# Designing a minibinder against Candida glabrata FK506-binding protein 2

The target is the FKBP-type domain of FK506-binding protein 2 from Candida glabrata, a member of a family of peptidyl-prolyl isomerases. The binding site is a pocket of aromatic and aliphatic side chains, bordered by polar and charged residues.

Target sequence: GDMVSVHYTGSLAENGKVFDSSLRRNEPIQFKLGAGQVIAGWEQGITGMCLGEKRTLHIPPELAYGSRGAGGVIPPNAVLDFDVELVDIA

Starting binder, 67 residues: SVRALLEILGSTEDHLILGEVFSELLKTQPDADELRRLWRQVQRADSKAERIRLRQEIIRIVEAANQ

Predicted structure:
């Protein structure tokens, strides 16, 4: 239930193409853990991180955007790699 | 297109998709300070109804600027 702030860079595992990064916005993304505000792979991968910890998450499509993808940003059946850093817990 | 980005902004609660859409919208907006403030409020809001209201305010501002 905590509000967390996370810096991330997301890429397509298939070809390494970066599709988004919070660093391009110069602000971490904020969300409430366990509230369904992010993909399930993030919920599972970020739970239990310590403040300041960095992880690389390798997320199958079943825990991301599935066969549907995400509006021309994420193709169908994409495996996603995320480098994440937990920068704040509020 | 701006129209397509606004459709996505109004249709999802996924903060990862919303963040990416917001970053793309900012590329088309010459004065982004109000939009960044509203985006931070969306992320911090406790209720879905308030998040929807805030995203609709972002949509209205962008639509007005795009005329």
């Amino acid at each position: 239930g905590d509000m967390v702030s996370v810096h991330y860079t997301g890429s397509l595992a298939e070809n390494g193409k970066v599709f988004d990064s919070s660093l391009r916005r110069n602000e971490p993304i904020q969300f409430k853990l366990g509230a369904g505000q992010v993909i399930a792979g993030w919920e599972q991968g970020i739970t239990g991180m310590c403040l300041g910890e960095k992880r690389t998450l390798h997320i199958p499509p079943e825990l991301a955007y599935g066969s549907r993808g995400a509006g021309g940003v994420i193709p169908p059946n994409a495996v996603l790699d995320f480098d994440v850093e937990l920068v704040d817990i509020a | 297109s701006v129209r397509a980005l606004l459709e996505i902004l109004g249709s999802t609660e996924d903060h990862l998709i919303l963040g990416e859409v917001f970053s793309e919208l900012l590329k088309t907006q010459p004065d982004a300070d109000e939009l960044r403030r509203l985006w931070r409020q969306v992320q911090r809001a406790d209720s879905k109804a308030e998040r929807i209201r805030l995203r609709q305010e972002i949509i209205r501002i962008v639509e007005a600027a795009n005329q």

All the structures and binding effects described here are computed, not measured.

The binder's helix 2 lies across the pocket, which includes target Y8, V38, I39 and W42, while helix 3 runs along a rim bearing target E27 and Q30. Each step makes a mutation in the incumbent, the best design so far, and is compared with it.

## The pocket and its rim

Step 1. What does R36->K do in the binder's helix 3?

Prediction: The design ranks about the same. Arginine only grazes target R25, whereas lysine rests against target E27. Both are long and positive, which may make them interchangeable at this stage. The incumbent keeps R36.

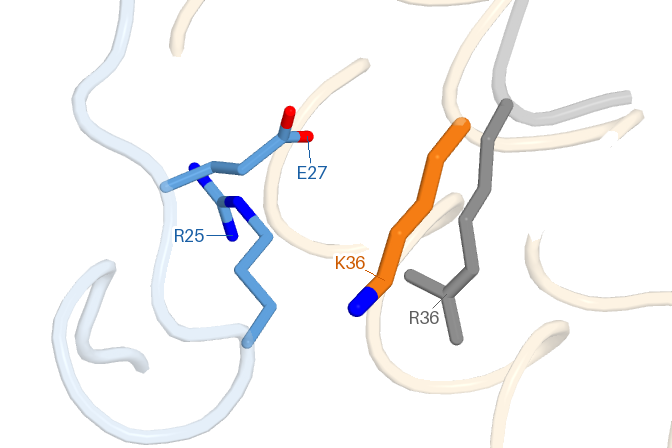
R36->K near target R25 and E27, with the old side chain gray, the new one orange and target residues blue. Dashes in these pictures mark polar contacts in a single prediction; the text goes by what most predictions agree on, which may be fewer bonds.

Step 2. How does D14->F fare in the loop before helix 2?

Prediction: It is expected to hurt badly. Aspartate lies against target Y65 and hydrogen-bonds to it. With phenylalanine, the binder cannot be placed reliably. Losing that bond is a plausible cause, as is the added bulk, and D14 stays.

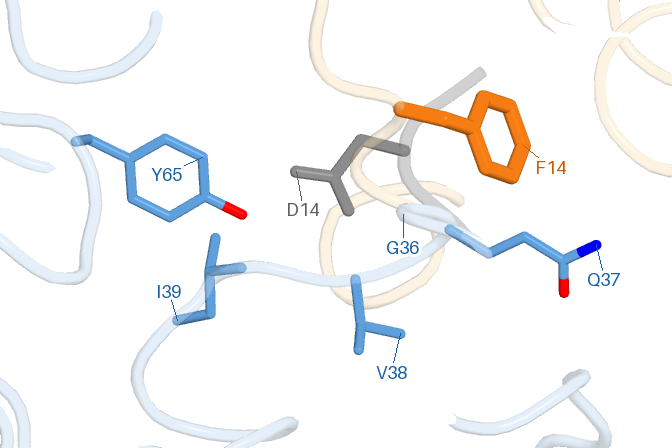
D14->F beside target Q37, V38, I39 and Y65.

Step 3. What follows from H15->L in helix 2?

Prediction: This variant is far less likely to bind, by the model. Histidine nestles against target I29, F31 and Q37 and hydrogen-bonds to the backbone of Q30, while its own backbone bonds to that of Q37. The leucine variant has no dependable pose, suggesting that hydrophobicity cannot replace a flat, polar ring. H15 stays.

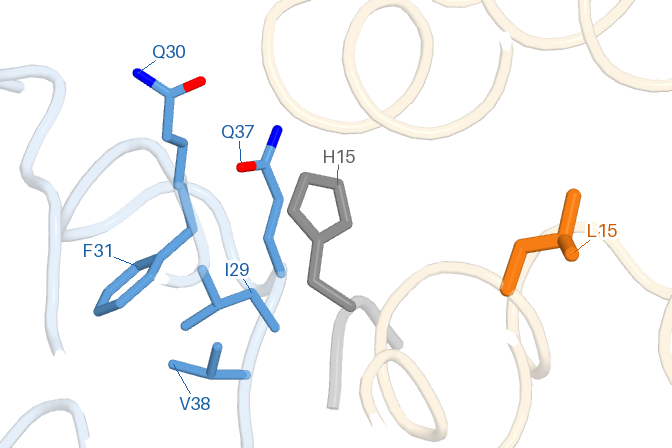
H15->L laid onto the incumbent's pose, with target I29, Q30, F31 and Q37.

Step 4. What is the effect of R44->S in helix 3?

Prediction: The predicted effect is strongly negative. Arginine lies along target Q30 and hydrogen-bonds to it. Serine may be too short to reach, though the variant's placement is too uncertain to tell. R44 is retained.

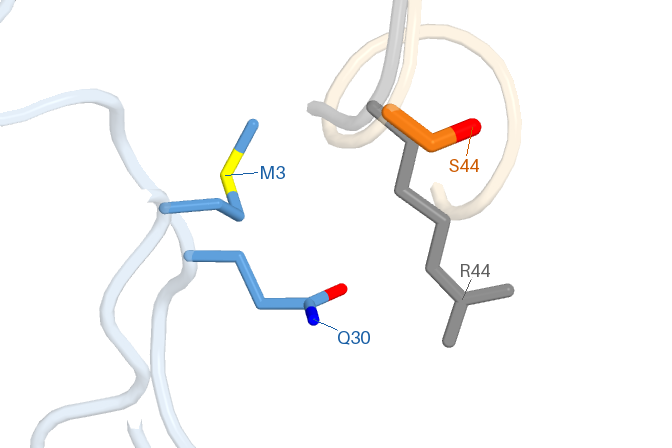
R44->S overlaid on the incumbent's pose, near target M3 and Q30.

Step 5. And R40->Y, one helical turn away?

Prediction: It ranks far lower. Arginine forms a salt bridge with target E27, which neutral tyrosine cannot make, and the variant finds no convincing fit. The charge pair probably helps hold helix 3 on the rim. R40 stays.

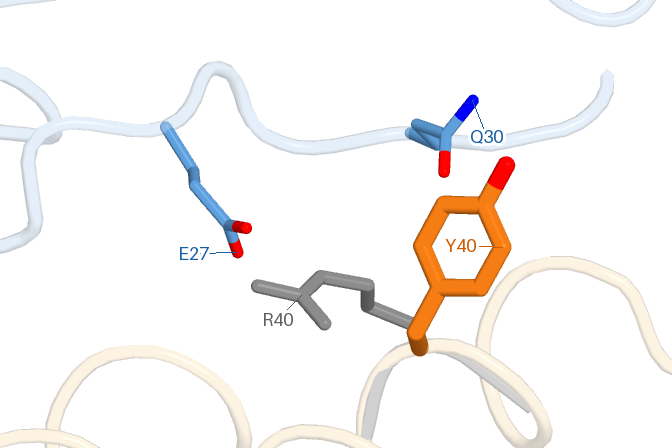
R40->Y laid onto the incumbent's pose, with target E27 and Q30.

Step 6. What happens with G19->Y in helix 2?

Prediction: The mutation is predicted to weaken binding. The glycine backbone hydrogen-bonds to target R25, and having no side chain presumably lets the helix come close. Tyrosine may obstruct that approach, although there is no trustworthy pose to confirm it. G19 is kept.

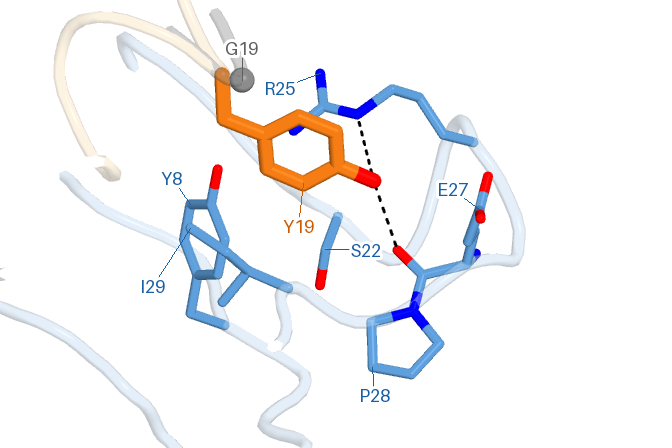
G19->Y among target Y8, R25, E27 and I29.

Step 7. Back in helix 3, how does R44->L compare?

Prediction: The ranking is essentially unchanged, so the incumbent stands. Leucine gives up the hydrogen bond to target Q30 and only brushes target M3 and Q30. That bond therefore looks dispensable. Serine may have suffered instead from its small size or its weaker tendency to form a helix.

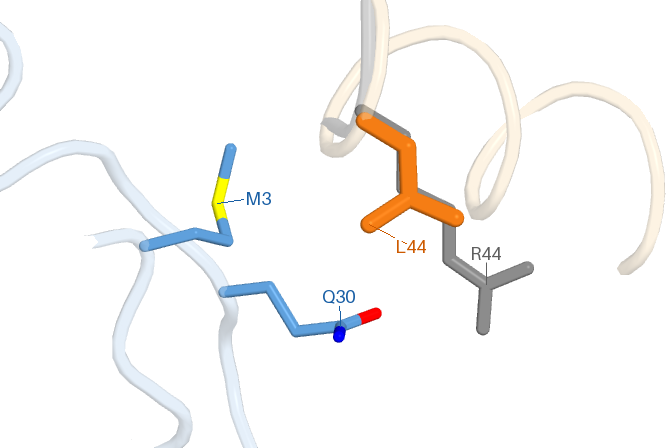
R44->L next to target M3 and Q30.

Step 8. What about Q43->T, next door?

Prediction: Binding is expected to weaken sharply. Glutamine leans on target Q30 and hydrogen-bonds to its backbone, while the threonine variant has no well-defined placement. Threonine is shorter and branches close to the main chain, so it may both miss the target and unsettle the helix. Q43 stays.

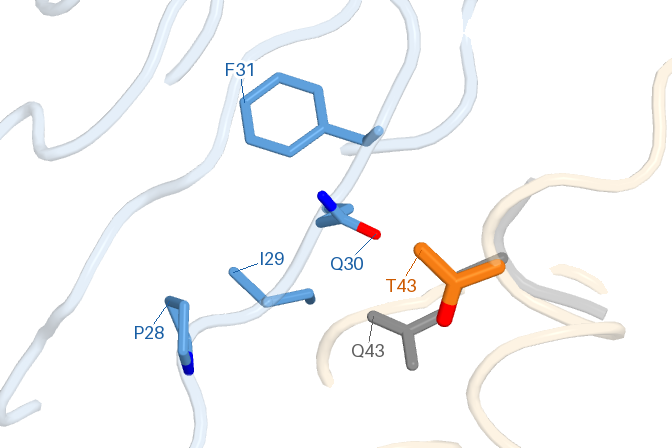
Q43->T beside target P28, I29, Q30 and F31.

## The middle of the interface and an outlying loop

Step 9. What does E20->A do in helix 2?

Prediction: It is expected to help. The binder's glutamate touches target V73 and D20, putting negative charges close together. Alanine still touches target D20, and its backbone now hydrogen-bonds to that residue. Binder S23 also gains a hydrogen bond to target D20, and binder F22 settles against target R25. Removing the repulsion probably lets the helix seat more closely. The A20 design becomes the incumbent.

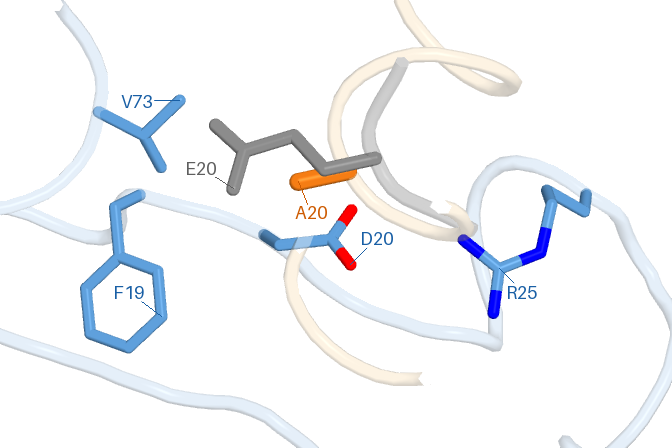
E20->A with target F19, D20, R25 and V73.

Step 10. How does D46->K fare in the loop after helix 3?

Prediction: The design ranks much lower. Neither residue makes a lasting contact with the target, so the contacts do not explain this result. D46 is retained.

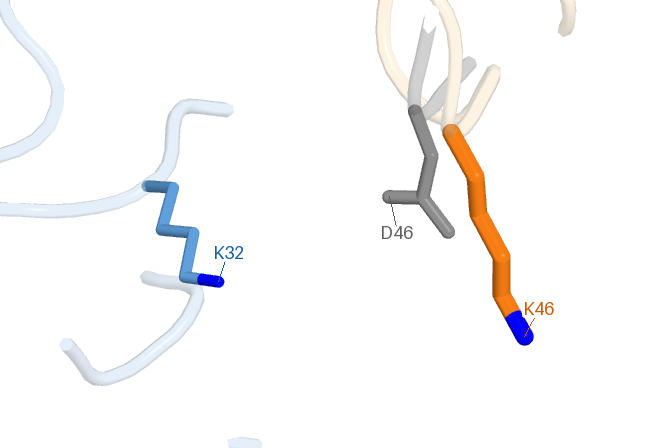
D46->K shown with target K32.

Step 11. What comes of H15->N?

Prediction: A large negative effect is predicted. Asparagine preserves the hydrogen bonds to the backbones of target Q30 and Q37, and still touches Q37, but loses contact with target I29 and F31. The contacts that binder F22 and S23 gained in step 9 also disappear. Taken with the leucine result, this suggests that histidine's value lies in combining polarity with a ring's packing surface. H15 stays.

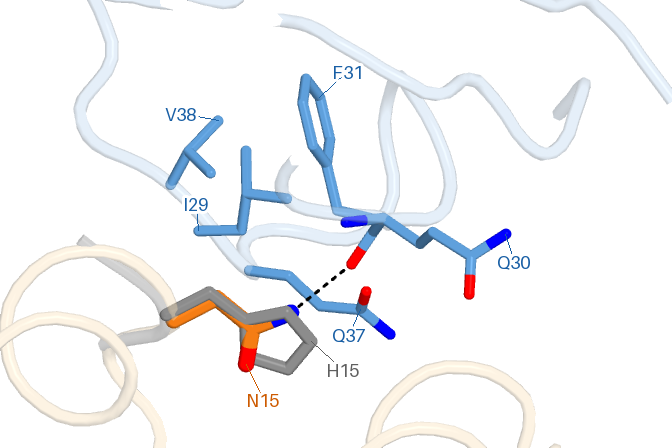
H15->N among target I29, Q30, F31 and Q37.

Step 12. What if the binder takes A20->D?

Prediction: By the model, it is much less likely to bind. Aspartate still touches target D20 but returns a negative charge to its side. The hydrogen bonds to that residue from the position 20 backbone and from binder S23 are lost. Both acids rank below alanine here, which points to charge repulsion. A20 is kept.

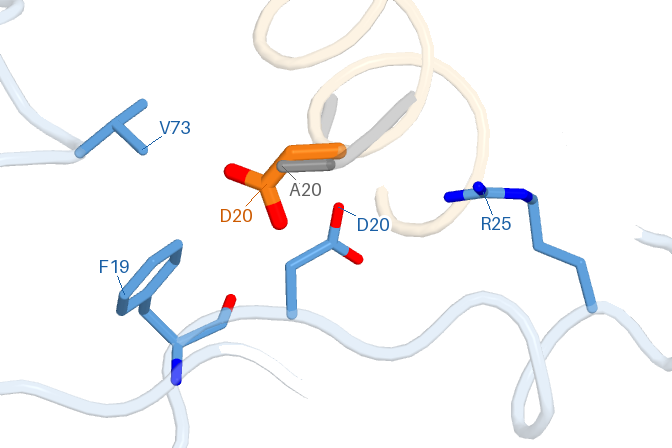
Binder A20->D near target F19, D20, R25 and V73.

Step 13. How does the pocket respond to L16->Y?

Prediction: The mutation is predicted to weaken binding greatly. Leucine sits among target Y8, V38, I39 and W42, the hydrophobic heart of the site. No reliable pose emerges with tyrosine, whose larger, rigid ring and polar hydroxyl may not fit there. L16 stays.

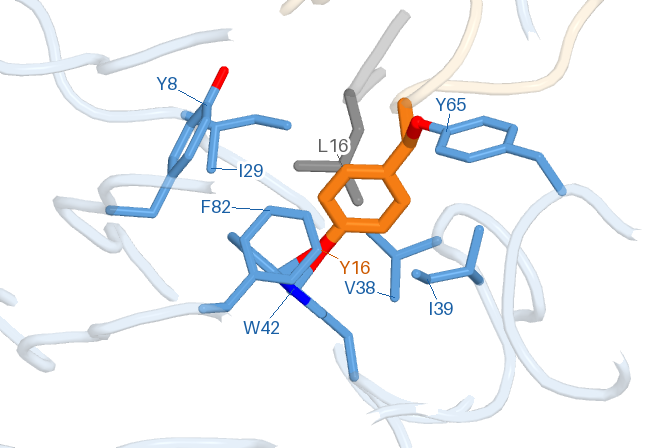
L16->Y with target Y8, V38, I39, W42 and F82.

## Beside target R24 and R25

Step 14. What is the effect of K27->E, farther along helix 2?

Prediction: The predicted effect is positive. Lysine has no steady partner on the target, whereas glutamate forms a salt bridge with target R24. That arginine also gains a salt bridge with binder E24 and a contact with binder S23. Reversing the charge seems to create an acidic patch that draws it in. The new incumbent carries E20->A/K27->E.

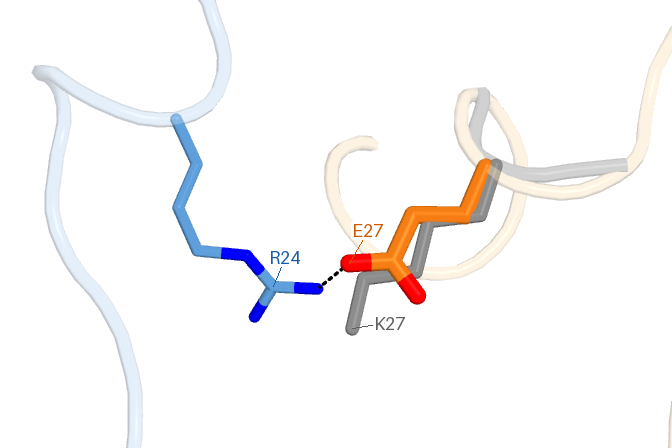
K27->E beside target R24.

Step 15. Where does F22->M leave the design?

Prediction: It ranks higher. Phenylalanine rests on target R25, which methionine only skims, but binder R36 now lies against target E27 and forms a salt bridge with it. A flexible side chain may give the neighboring residues room to pair up, so the benefit appears indirect. M22 joins the incumbent.

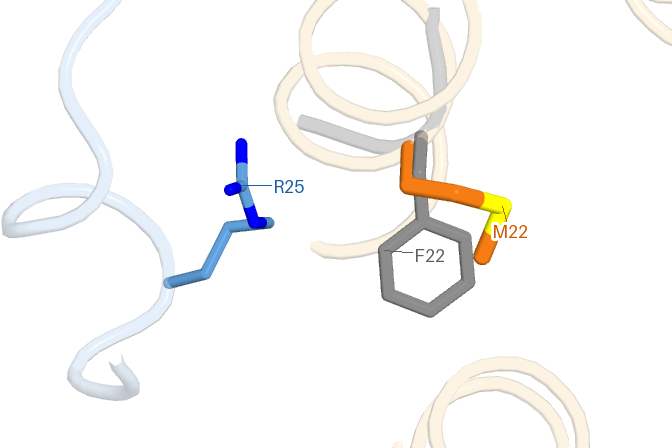
F22->M next to target R25.

Step 16. What does S23->N do at the adjacent position?

Prediction: It is expected to hurt considerably. Like serine, asparagine hydrogen-bonds to target D20 and R25 and touches R24 and R25. It adds a bond to the backbone of target S21, and binder H15 gains contact with target I29. However, binder A20 loses its backbone bond to target D20, and binder R40 no longer nestles against target E27. The larger side chain may shift the binder at a cost that the new contacts do not repay. S23 stays.

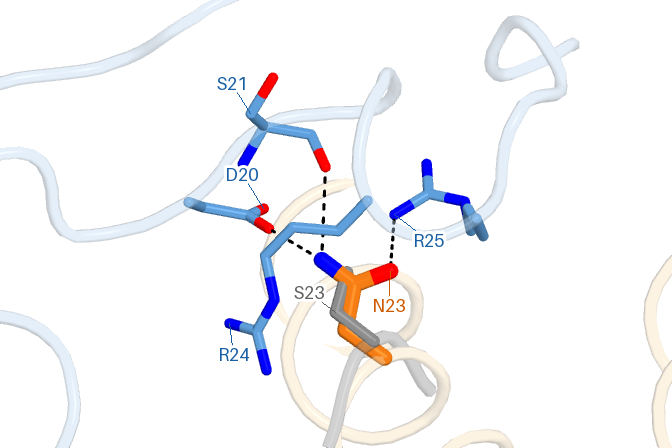
S23->N among target D20, S21, R24 and R25.

## The strand at target Q30

Step 17. How does Q43->N compare with the incumbent?

Prediction: The variant ranks far lower. Asparagine has glutamine's amide on a chain one carbon shorter. It loses the hydrogen bond to the backbone of target Q30 and makes only glancing contact with I29 and Q30. Binder R36 also loses its salt bridge to target E27, and binder W39 its contact with target I29. As with threonine, insufficient reach is a likely explanation. Q43 is retained.

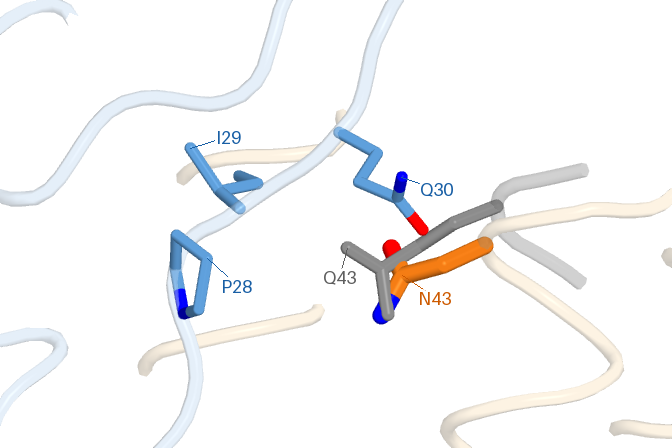
Q43->N beside target P28, I29 and Q30.

## The whole interface

The best design carries E20->A/F22->M/K27->E. It ranks far higher than the start, and its interface is predicted with confidence.

Final sequence: SVRALLEILGSTEDHLILGAVMSELLETQPDADELRRLWRQVQRADSKAERIRLRQEIIRIVEAANQ

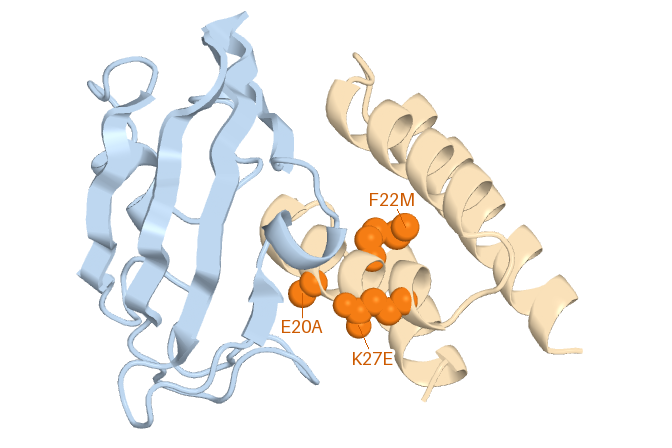
The final complex, with the target pale blue, the binder pale orange and the side chains changed by E20->A/F22->M/K27->E as orange spheres.

At the pocket, the predictions favor an aliphatic leucine at binder position 16, a histidine ring at 15 against target F31 and Q37, and aspartate at 14 to hydrogen-bond with target Y65. Where helix 2 passes target D20 and R25, they favor the small binder residues G19, A20 and S23, with flexible methionine at 22. Acidic side chains at binder positions 24 and 27 complement target R24.

On helix 3, the predictions favor arginine at 40 for target E27, joined in the final design by binder R36, and the full reach of glutamine at 43 for the backbone of target Q30. Position 44 accepts arginine or leucine, but not serine.

By the model, the things to avoid in the binder are an acid at 20, extra bulk at 14, 16, 19 or 23, loss of the ring at 15 or the charge at 40, a shorter side chain at 43, and lysine at 46.